Side-chain preferences at an antibody interface with ribosomal protein uL24

The starting design is an antibody Fv that rests loops from both chains against the large ribosomal subunit protein uL24 of Saccharolobus solfataricus. All structures and binding outcomes described here are computed rather than measured.

Target sequence: MVSLKPSKQRKLLYTLPLHQRKKLLVAKVSDDIASQYGIKRIRVRKGDTVRVMRGGNSGKEGKVVEVNTKTGRLAIEGITRKKVDGTPVYVWIHASKVMITKLDLSDPRRREKLEKSKK

Starting design: VH: QVQLVESGGGVVRPGRSLRLSCAASGFTFSDYYMNWVRQAPGKGLEWVAYINSDGSEKYYRDSVKGRFTISRDDSKNTLYLQMNSLRTEDTAVYYCARLHIKVDEEFGPDFYMDVWGLGTTVTVSS VL: DIVMTQSPLSLSVTPGEPASISCRSSQSLEDDFGNDWLDWYLQKPGHSPQLLIYLASYRFSGVPDRFSGSGSGTEYTLKISRVEAEDVGVYYCMQLYDLPLTFGQGTKLEIK

Predicted starting complex, target first:
Amino acid sequence: MVSLKPSKQRKLLYTLPLHQRKKLLVAKVSDDIASQYGIKRIRVRKGDTVRVMRGGNSGKEGKVVEVNTKTGRLAIEGITRKKVDGTPVYVWIHASKVMITKLDLSDPRRREKLEKSKK
Amino acid sequence: QVQLVESGGGVVRPGRSLRLSCAASGFTFSDYYMNWVRQAPGKGLEWVAYINSDGSEKYYRDSVKGRFTISRDDSKNTLYLQMNSLRTEDTAVYYCARLHIKVDEEFGPDFYMDVWGLGTTVTVSS
Amino acid sequence: DIVMTQSPLSLSVTPGEPASISCRSSQSLEDDFGNDWLDWYLQKPGHSPQLLIYLASYRFSGVPDRFSGSGSGTEYTLKISRVEAEDVGVYYCMQLYDLPLTFGQGTKLEIK
Repeated sequence: MVSLKPSKQRKLLYTLPLHQRKKLLVAKVSDDIASQYGIKRIRVRKGDTVRVMRGGNSGKEGKVVEVNTKTGRLAIEGITRKKVDGTPVYVWIHASKVMITKLDLSDPRRREKLEKSKK
Repeated sequence: QVQLVESGGGVVRPGRSLRLSCAASGFTFSDYYMNWVRQAPGKGLEWVAYINSDGSEKYYRDSVKGRFTISRDDSKNTLYLQMNSLRTEDTAVYYCARLHIKVDEEFGPDFYMDVWGLGTTVTVSS
Repeated sequence: DIVMTQSPLSLSVTPGEPASISCRSSQSLEDDFGNDWLDWYLQKPGHSPQLLIYLASYRFSGVPDRFSGSGSGTEYTLKISRVEAEDVGVYYCMQLYDLPLTFGQGTKLEIK
């Protein structure tokens, strides 16, 4: 049978309660991190190193200096724009648009969870 | 122990109705999405419908939409499938399946069907 | 709807030898967070399905480590490093990326 129109898609992820979806702070990890810990994603933390994968700042890499948990957005070292008066401000980038290339492992709880996830 | 038990299957003629039930035990039923999955004789698995944990969202495969209604009664730990206007192509074993949603603060949400019932057989024949 | 295509549809394996089953999707199952929304299930003869692998590569609790899943995007593979008699049955991939949820056709695994 040949379809004349594509059906609308409905992603299962969007069936989660809205407050859980809005607070997703996870980002993809690099292949090295994925192989080391057997994970594909992890919550982004201040101190992690990330590379921007999409948007106008794609390809830039830097350390996460702030995380806005309400919006799921990150301020990244070296990624700024100028206001009308010339003042530099961070470009806030959603966690879904970045890849973690280096983890900050100063938190022992994070280290413990990562060790449990190793295959 | 965690268990799902389906009932309500039988032999009916086309155009008739059946109501399937799935009794859940051993877990907090209201925390889970629930699914119906069917398997025609000698055929593969076919997803039919799901209902989310609070019952506010339901989704059906196109071939059953308008004829089948999924529902849940959390006070009875029971999932239902009301099947109206049955057709011969609805003949199958019907499984209920728990859709586990695990939201980990560090790793995010996971979805998987980890518990399945034994199935109940529906035969629609003239 | 996302079409899931399994290969091979039937597989006969000598005990102790490896087996490999592939699953291809008509569109990417990878979301923006790097998840591949693909599960593997086994239906043993006379039984209901049981979960083996979720998110393409995560082994479900209690599943032997001889089972492994890999792949991304539109191509996925289930491997059994050493097939045992208890592994007989029909293997299904299923996508959970988009509604309606859809299964592959199944791969019947038999012992030689």

Antibody residues are marked HC (heavy chain) or LC (light chain), and unmarked residues belong to the target. Numbering is sequential along each chain.

The third HC loop places HC Phe111 against Leu12, Leu13 and Leu16, and HC Phe107 against Ile39 and Ile42, while HC Glu106 forms salt bridges with Arg45 and Arg110. LC Phe33 covers Leu24 and Val26, and the third LC loop runs along Gln9 to Leu12. Further acidic side chains meet Arg10, Lys28, Lys40, Arg41, Arg54 and Lys113.

Round 1 introduces LC Phe33→Tyr/LC Asn35→Gly/LC Asp98→Gln, and predicted affinity rises. LC Tyr33 keeps the old ring's contacts and adds Leu13 and His94. LC Gly35 gives up a hydrogen bond to Arg41, which now pairs with LC Asp31, perhaps because glycine leaves more room. LC Gln98 hydrogen-bonds to Gln9 instead of the backbone of Arg10 and Lys11. The contributions cannot be separated here, and all three mutations are carried forward.

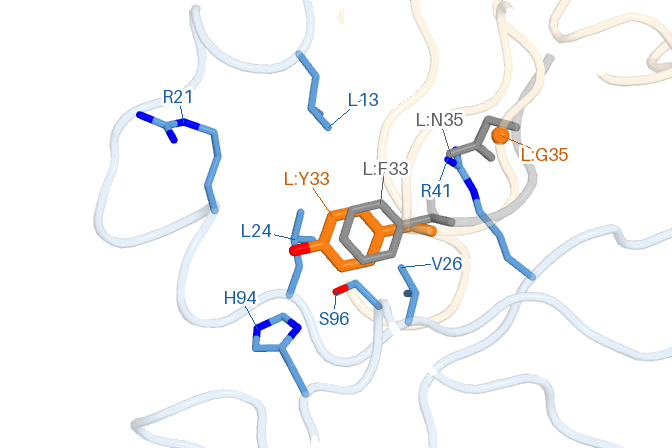
LC Phe33→Tyr/LC Asn35→Gly near Leu13, Leu24, Arg41 and His94, with old side chains gray, new ones orange and target residues blue. Here and below, any dashes link polar atoms that lie close in one sampled model; the text counts only contacts that most of the models share.

In round 2, HC Glu106→Tyr/LC Gln98→Thr is predicted to bind worse than the best design so far and is dropped. HC Tyr106 preserves a backbone hydrogen bond with Arg43 but cannot replace the glutamate's salt bridges to Arg45 and Lys113. LC Thr98 still touches Gln9 but loses its hydrogen bond. Either loss of polar pairing could account for the decline.

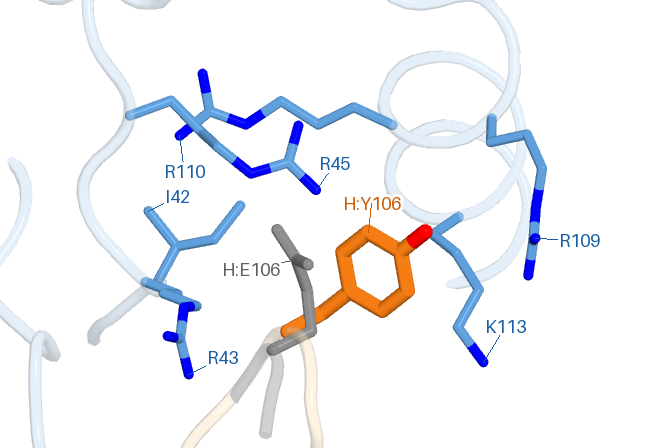
HC Glu106→Tyr among Arg43, Arg45, Arg110 and Lys113.

Round 3, HC Tyr33→Trp/LC Tyr33→Phe/LC Leu99→Ile, leaves computed binding about level and is not retained. HC Trp33 lies against Thr15 without the tyrosine's hydrogen bonds, and LC Phe33 loses Leu13 and Val26. LC Ile99 adds a nonpolar contact with Leu12, which may offset these losses.

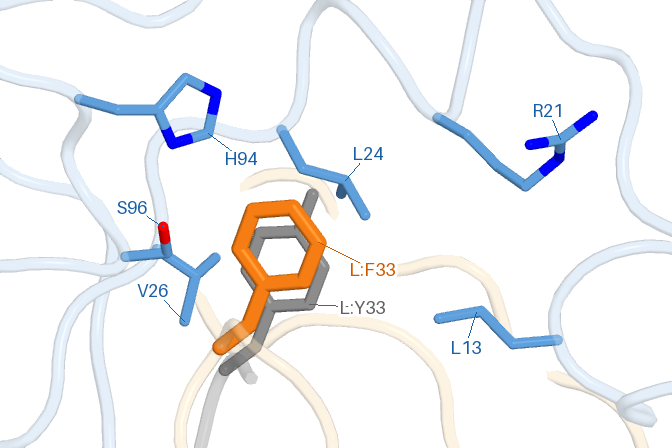
LC Tyr33→Phe beside Leu13, Leu24, Val26 and His94.

With HC Phe111→Val/LC Asp32→Thr/LC Leu55→Trp in round 4, predicted affinity falls sharply, and the mutations are discarded. No reliable placement emerges, so only the old contacts offer clues. The changes remove a ring from Leu12 and Leu13, take away the charge facing Arg54, and add bulk near Lys40 and Arg41. Any of these could be responsible.

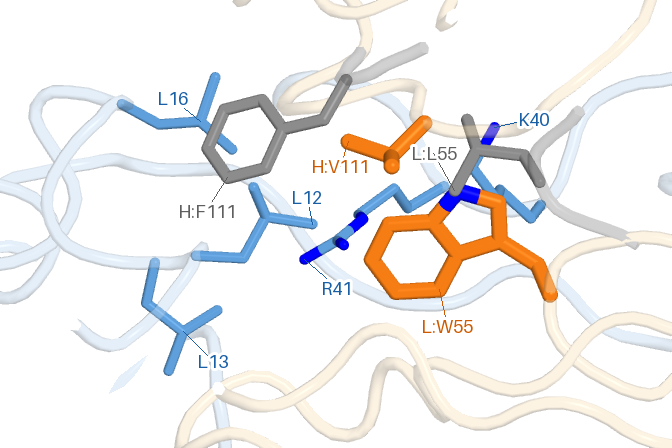
HC Phe111→Val/LC Leu55→Trp with Leu12, Leu13, Lys40 and Arg41.

Round 5 makes LC Tyr33→Phe/LC Gly35→Asn/LC Tyr97→Asp, which the calculation strongly disfavors, so the best design so far stands. Two mutations restore starting residues, and the third puts a short acid where a tyrosine lay against Lys11 and hydrogen-bonded to it. The modelled complex is too uncertain to show which matters.

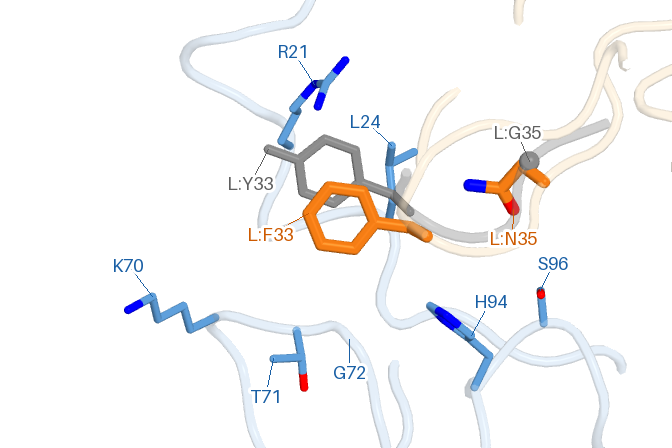
LC Tyr33→Phe/LC Gly35→Asn near Arg21, Leu24, Thr71 and His94, with the earlier binder overlaid on the new pose.

HC Val103→Ile/LC Tyr33→Phe, in round 6, makes little difference to predicted affinity and is not kept. The longer HC Ile103 reaches Gln20 as well as Leu16, and LC Phe33 retains the tyrosine's contacts, suggesting that the hydroxyl is dispensable here. Elsewhere, some packing is gained, while salt bridges from HC Glu106 to Lys113 and HC Asp110 to Arg41 lapse.

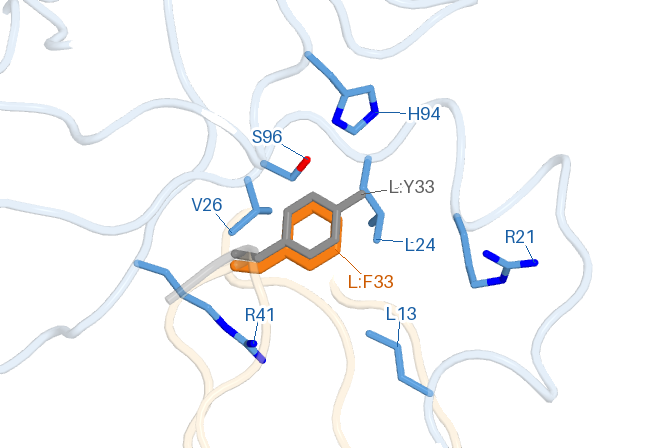
LC Tyr33→Phe with Leu13, Leu24, Val26 and Ser96.

Round 7 brings HC Glu57→Thr/LC Tyr33→Asp/LC Leu99→Glu, and computed binding goes down steeply. The variant has no trustworthy pose and is set aside. Replacing a ring on Leu13, Leu24 and Val26 with a carboxylate is plausibly costly, since nonpolar neighbors cannot make up for the water a charge sheds. However, the other mutations both alter partners of Arg10 and may also contribute.

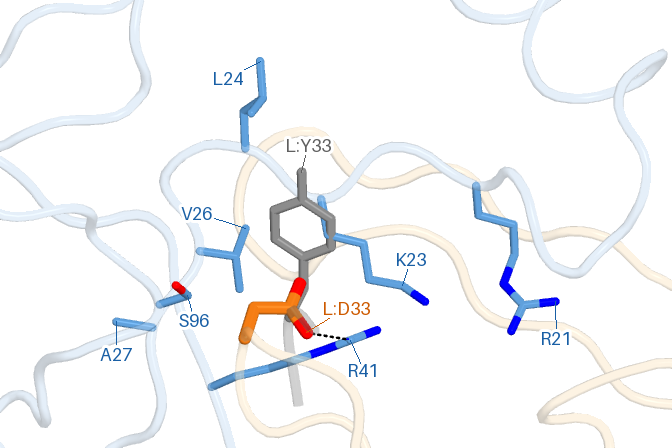
LC Tyr33→Asp near Arg21, Leu24, Val26 and Arg41.

In round 8, HC Val103→Ile/LC Tyr33→Phe/LC Gly35→Asn is predicted to bind far worse and is rejected. Its contacts cannot be read reliably, but it differs from round 6 only by LC Asn35, which ties the drop to that residue in this background. Glycine may allow a loop shape or close approach that asparagine hinders. The starting design does accommodate LC Asn35, so the penalty may depend on the surrounding sequence.

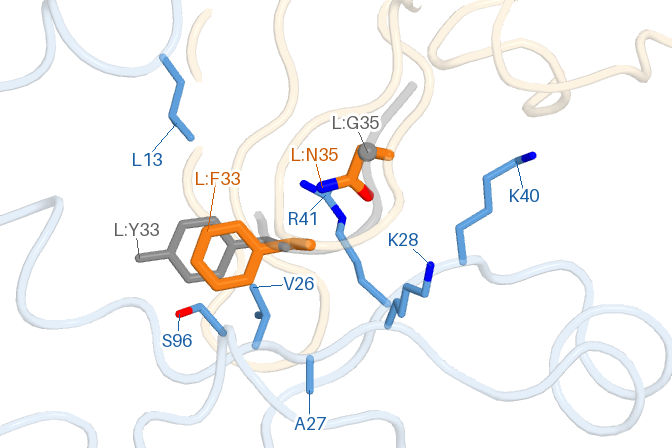
LC Tyr33→Phe/LC Gly35→Asn beside Val26, Lys28, Lys40 and Arg41.

Round 9 tests HC Tyr33→Phe/HC Phe111→Tyr, with no appreciable change in computed binding. HC Phe33 loses the hydrogen bonds to Thr15, while HC Tyr111 gains bonds to Thr15 and the Leu12 backbone. One hydroxyl may be standing in for the other, and neither mutation is adopted.

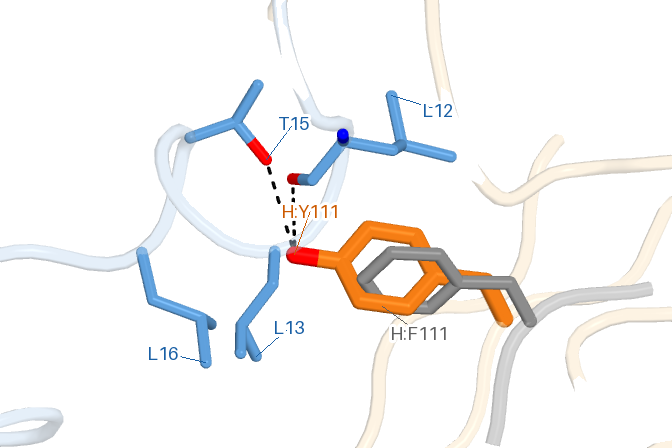
HC Phe111→Tyr among Leu12, Leu13, Thr15 and Leu16.

Round 10, HC Ile101→Met/LC Asp32→Glu/LC Tyr33→Phe, is heavily disfavored by the calculation and goes no further. Beforehand, HC Ile101 only grazes Leu16, LC Asp32 pairs with Arg54, and LC Tyr33 covers the Leu24 patch. Each substitution is chemically mild, and without a dependable new structure the contacts do not explain the loss.

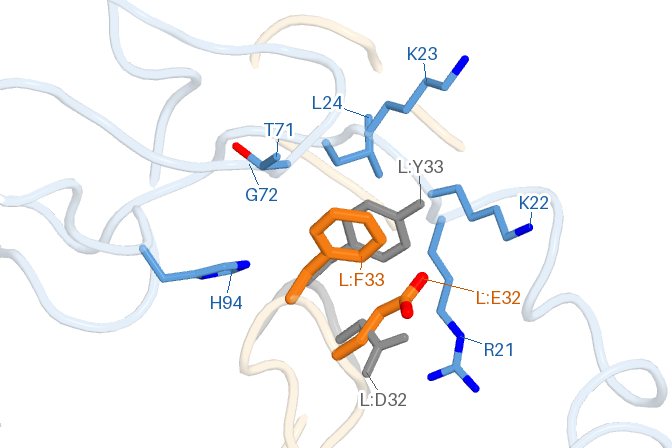
LC Tyr33→Phe/LC Asp32→Glu near Arg21, Leu24 and His94, with the earlier binder overlaid on the new pose.

With HC Val103→Ile/HC Phe111→Met in round 11, computed binding goes up. HC Ile103 extends from Leu16 to Gln20 and Leu24, while flexible HC Met111 keeps the ring's contacts with Leu12 and Leu13. HC Pro109 and LC Leu55 also settle against Arg41. A closer nonpolar fit is a reasonable inference, though neither mutation is tested alone and HC Ile103 brings no net gain in round 6. Both join the best design so far.

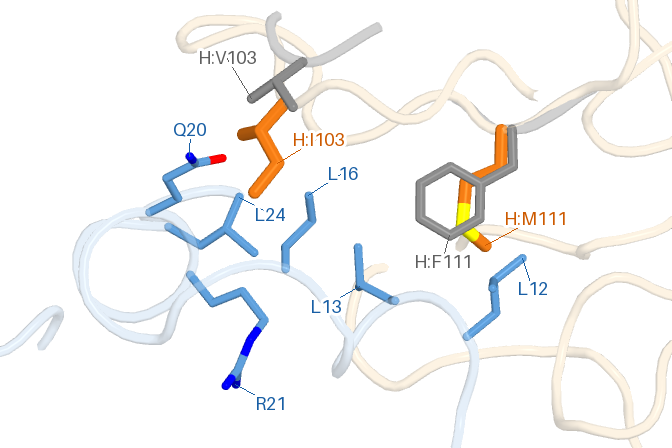
HC Val103→Ile/HC Phe111→Met with Leu12, Leu13, Leu16, Gln20 and Leu24.

Round 12 applies HC Asp110→Asn/HC Met111→Val/LC Leu55→Asp, and predicted affinity holds roughly steady, so none is kept. HC Asn110 loses the salt bridge to Arg41, and HC Val111 leaves Leu13 and scarcely reaches Leu12. LC Asp55 may compensate through new salt bridges with Lys40 and Arg41. Valine at HC 111 is thus tolerated here, which cautions against blaming it alone for round 4.

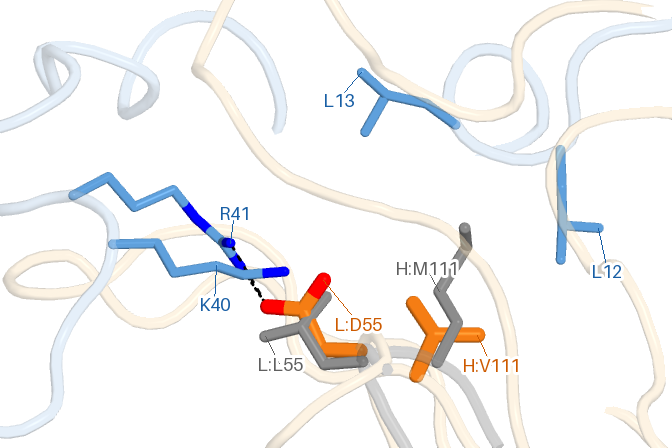
LC Leu55→Asp/HC Met111→Val beside Leu12, Leu13, Lys40 and Arg41.

In round 13, HC Glu57→Asp/HC Asp110→Ser/LC Tyr97→Leu is slightly favored by the calculation, and all three are carried forward. HC Asp57 maintains the salt bridge to Arg10, whereas HC Ser110 gives up the one to Arg41. LC Leu97 loses a hydrogen bond to Lys11 but still rests against it and keeps the backbone bond with Leu12. These contacts offer no clear reason for the small gain.

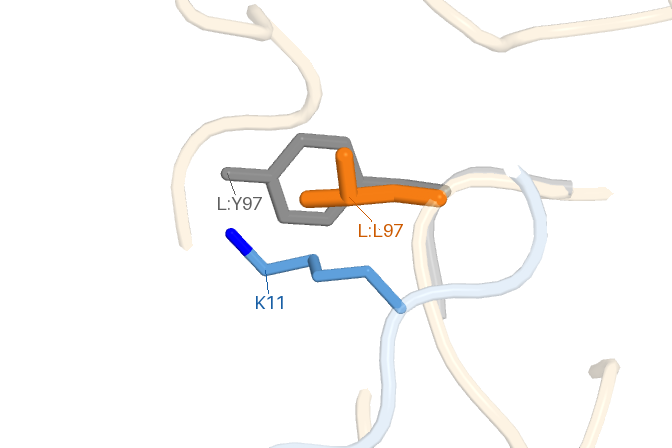
LC Tyr97→Leu next to Lys11.

HC Tyr33→Glu/LC Ser57→Asp/LC Leu99→Trp, in round 14, is predicted to bind about as well as the best design so far and does not replace it. HC Glu33 lets go of Thr15 and Leu16, and Arg10 loses its salt bridge to HC Asp57. In apparent exchange, LC Trp99 shifts its side-chain contact from Arg10 to Leu12 and Thr15, and LC Asp57 pairs with Lys40 and Lys119.

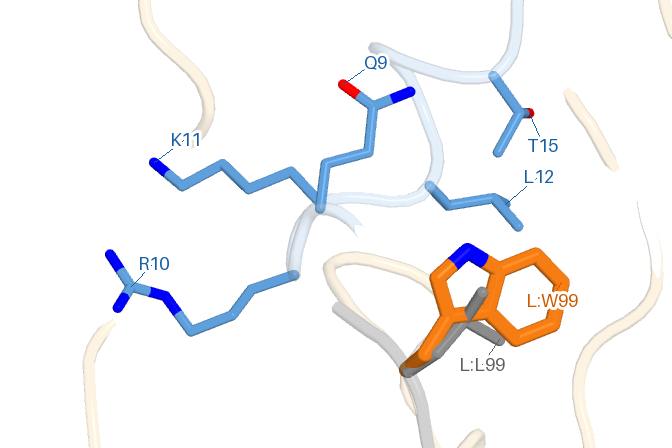
LC Leu99→Trp near Arg10, Leu12 and Thr15.

Round 15 introduces HC Met111→Leu/LC Tyr33→Phe/LC Leu97→Tyr, and predicted affinity falls by a wide margin, so the set is dropped. The antibody now sits differently: HC Leu111 meets Leu18 and Arg21 instead of Leu12 and Leu13, LC Phe33 leaves Leu24, and LC Tyr97 faces Lys22 instead of Lys11. Branched leucine may fit less readily than methionine, but the rearrangement cannot be assigned to one mutation.

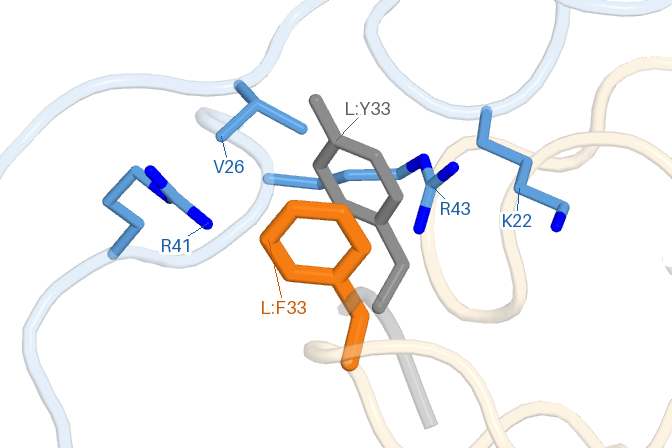
LC Tyr33→Phe near Lys22, Val26, Arg41 and Arg43, with the earlier binder overlaid on the new pose.

The best design overall is that of round 13, which also carries the mutations of rounds 1 and 11. It is predicted to bind far better than the start, with moderate confidence in its modelled interface.

Final design: VH: QVQLVESGGGVVRPGRSLRLSCAASGFTFSDYYMNWVRQAPGKGLEWVAYINSDGSDKYYRDSVKGRFTISRDDSKNTLYLQMNSLRTEDTAVYYCARLHIKIDEEFGPSMYMDVWGLGTTVTVSS VL: DIVMTQSPLSLSVTPGEPASISCRSSQSLEDDYGGDWLDWYLQKPGHSPQLLIYLASYRFSGVPDRFSGSGSGTEYTLKISRVEAEDVGVYYCMQLLQLPLTFGQGTKLEIK

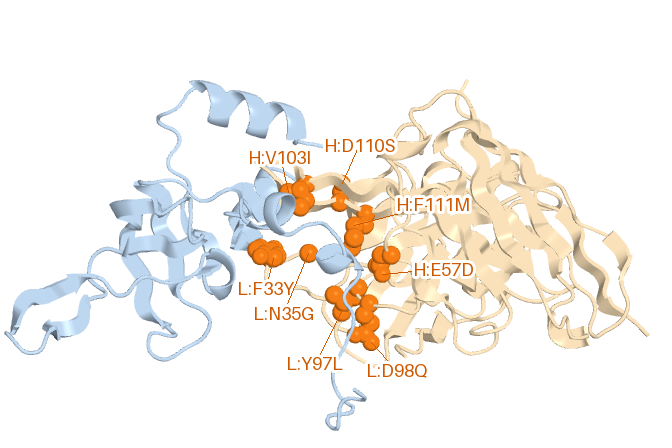
The whole final complex, with the target pale blue, the binder pale orange and side chains that differ from the start as orange spheres.

The predictions favor a binder that covers this target's nonpolar patches and meets the surrounding basic residues with acids. HC Met111 and HC Ile103 together suit the surface formed by Leu12, Leu13, Leu16 and Leu24. An aromatic ring at LC 33, most safely tyrosine, covers Leu24 and Val26, with glycine preferred nearby at LC 35. HC Phe107, never varied, covers Ile39 and Ile42. The favored design sets HC Glu106 against Arg45 and Lys113, HC Asp57 against Arg10 and LC Asp32 against Arg54, although the acid at HC 110 is dispensable. LC 97 and LC 99 bond through their backbones and can carry aliphatic or aromatic side chains, with LC Gln98 between them facing Gln9 and Lys11.

The clearest thing to avoid is asparagine at LC 35. On the weaker evidence of combined mutations, the predictions also disfavor acids at LC 33, LC 97 or LC 99, tyrosine at HC 106, and replacement of LC Asp32. Although the target is strongly basic, added negative charge does not by itself raise predicted affinity, and it appears best tolerated where it directly meets a lysine or arginine.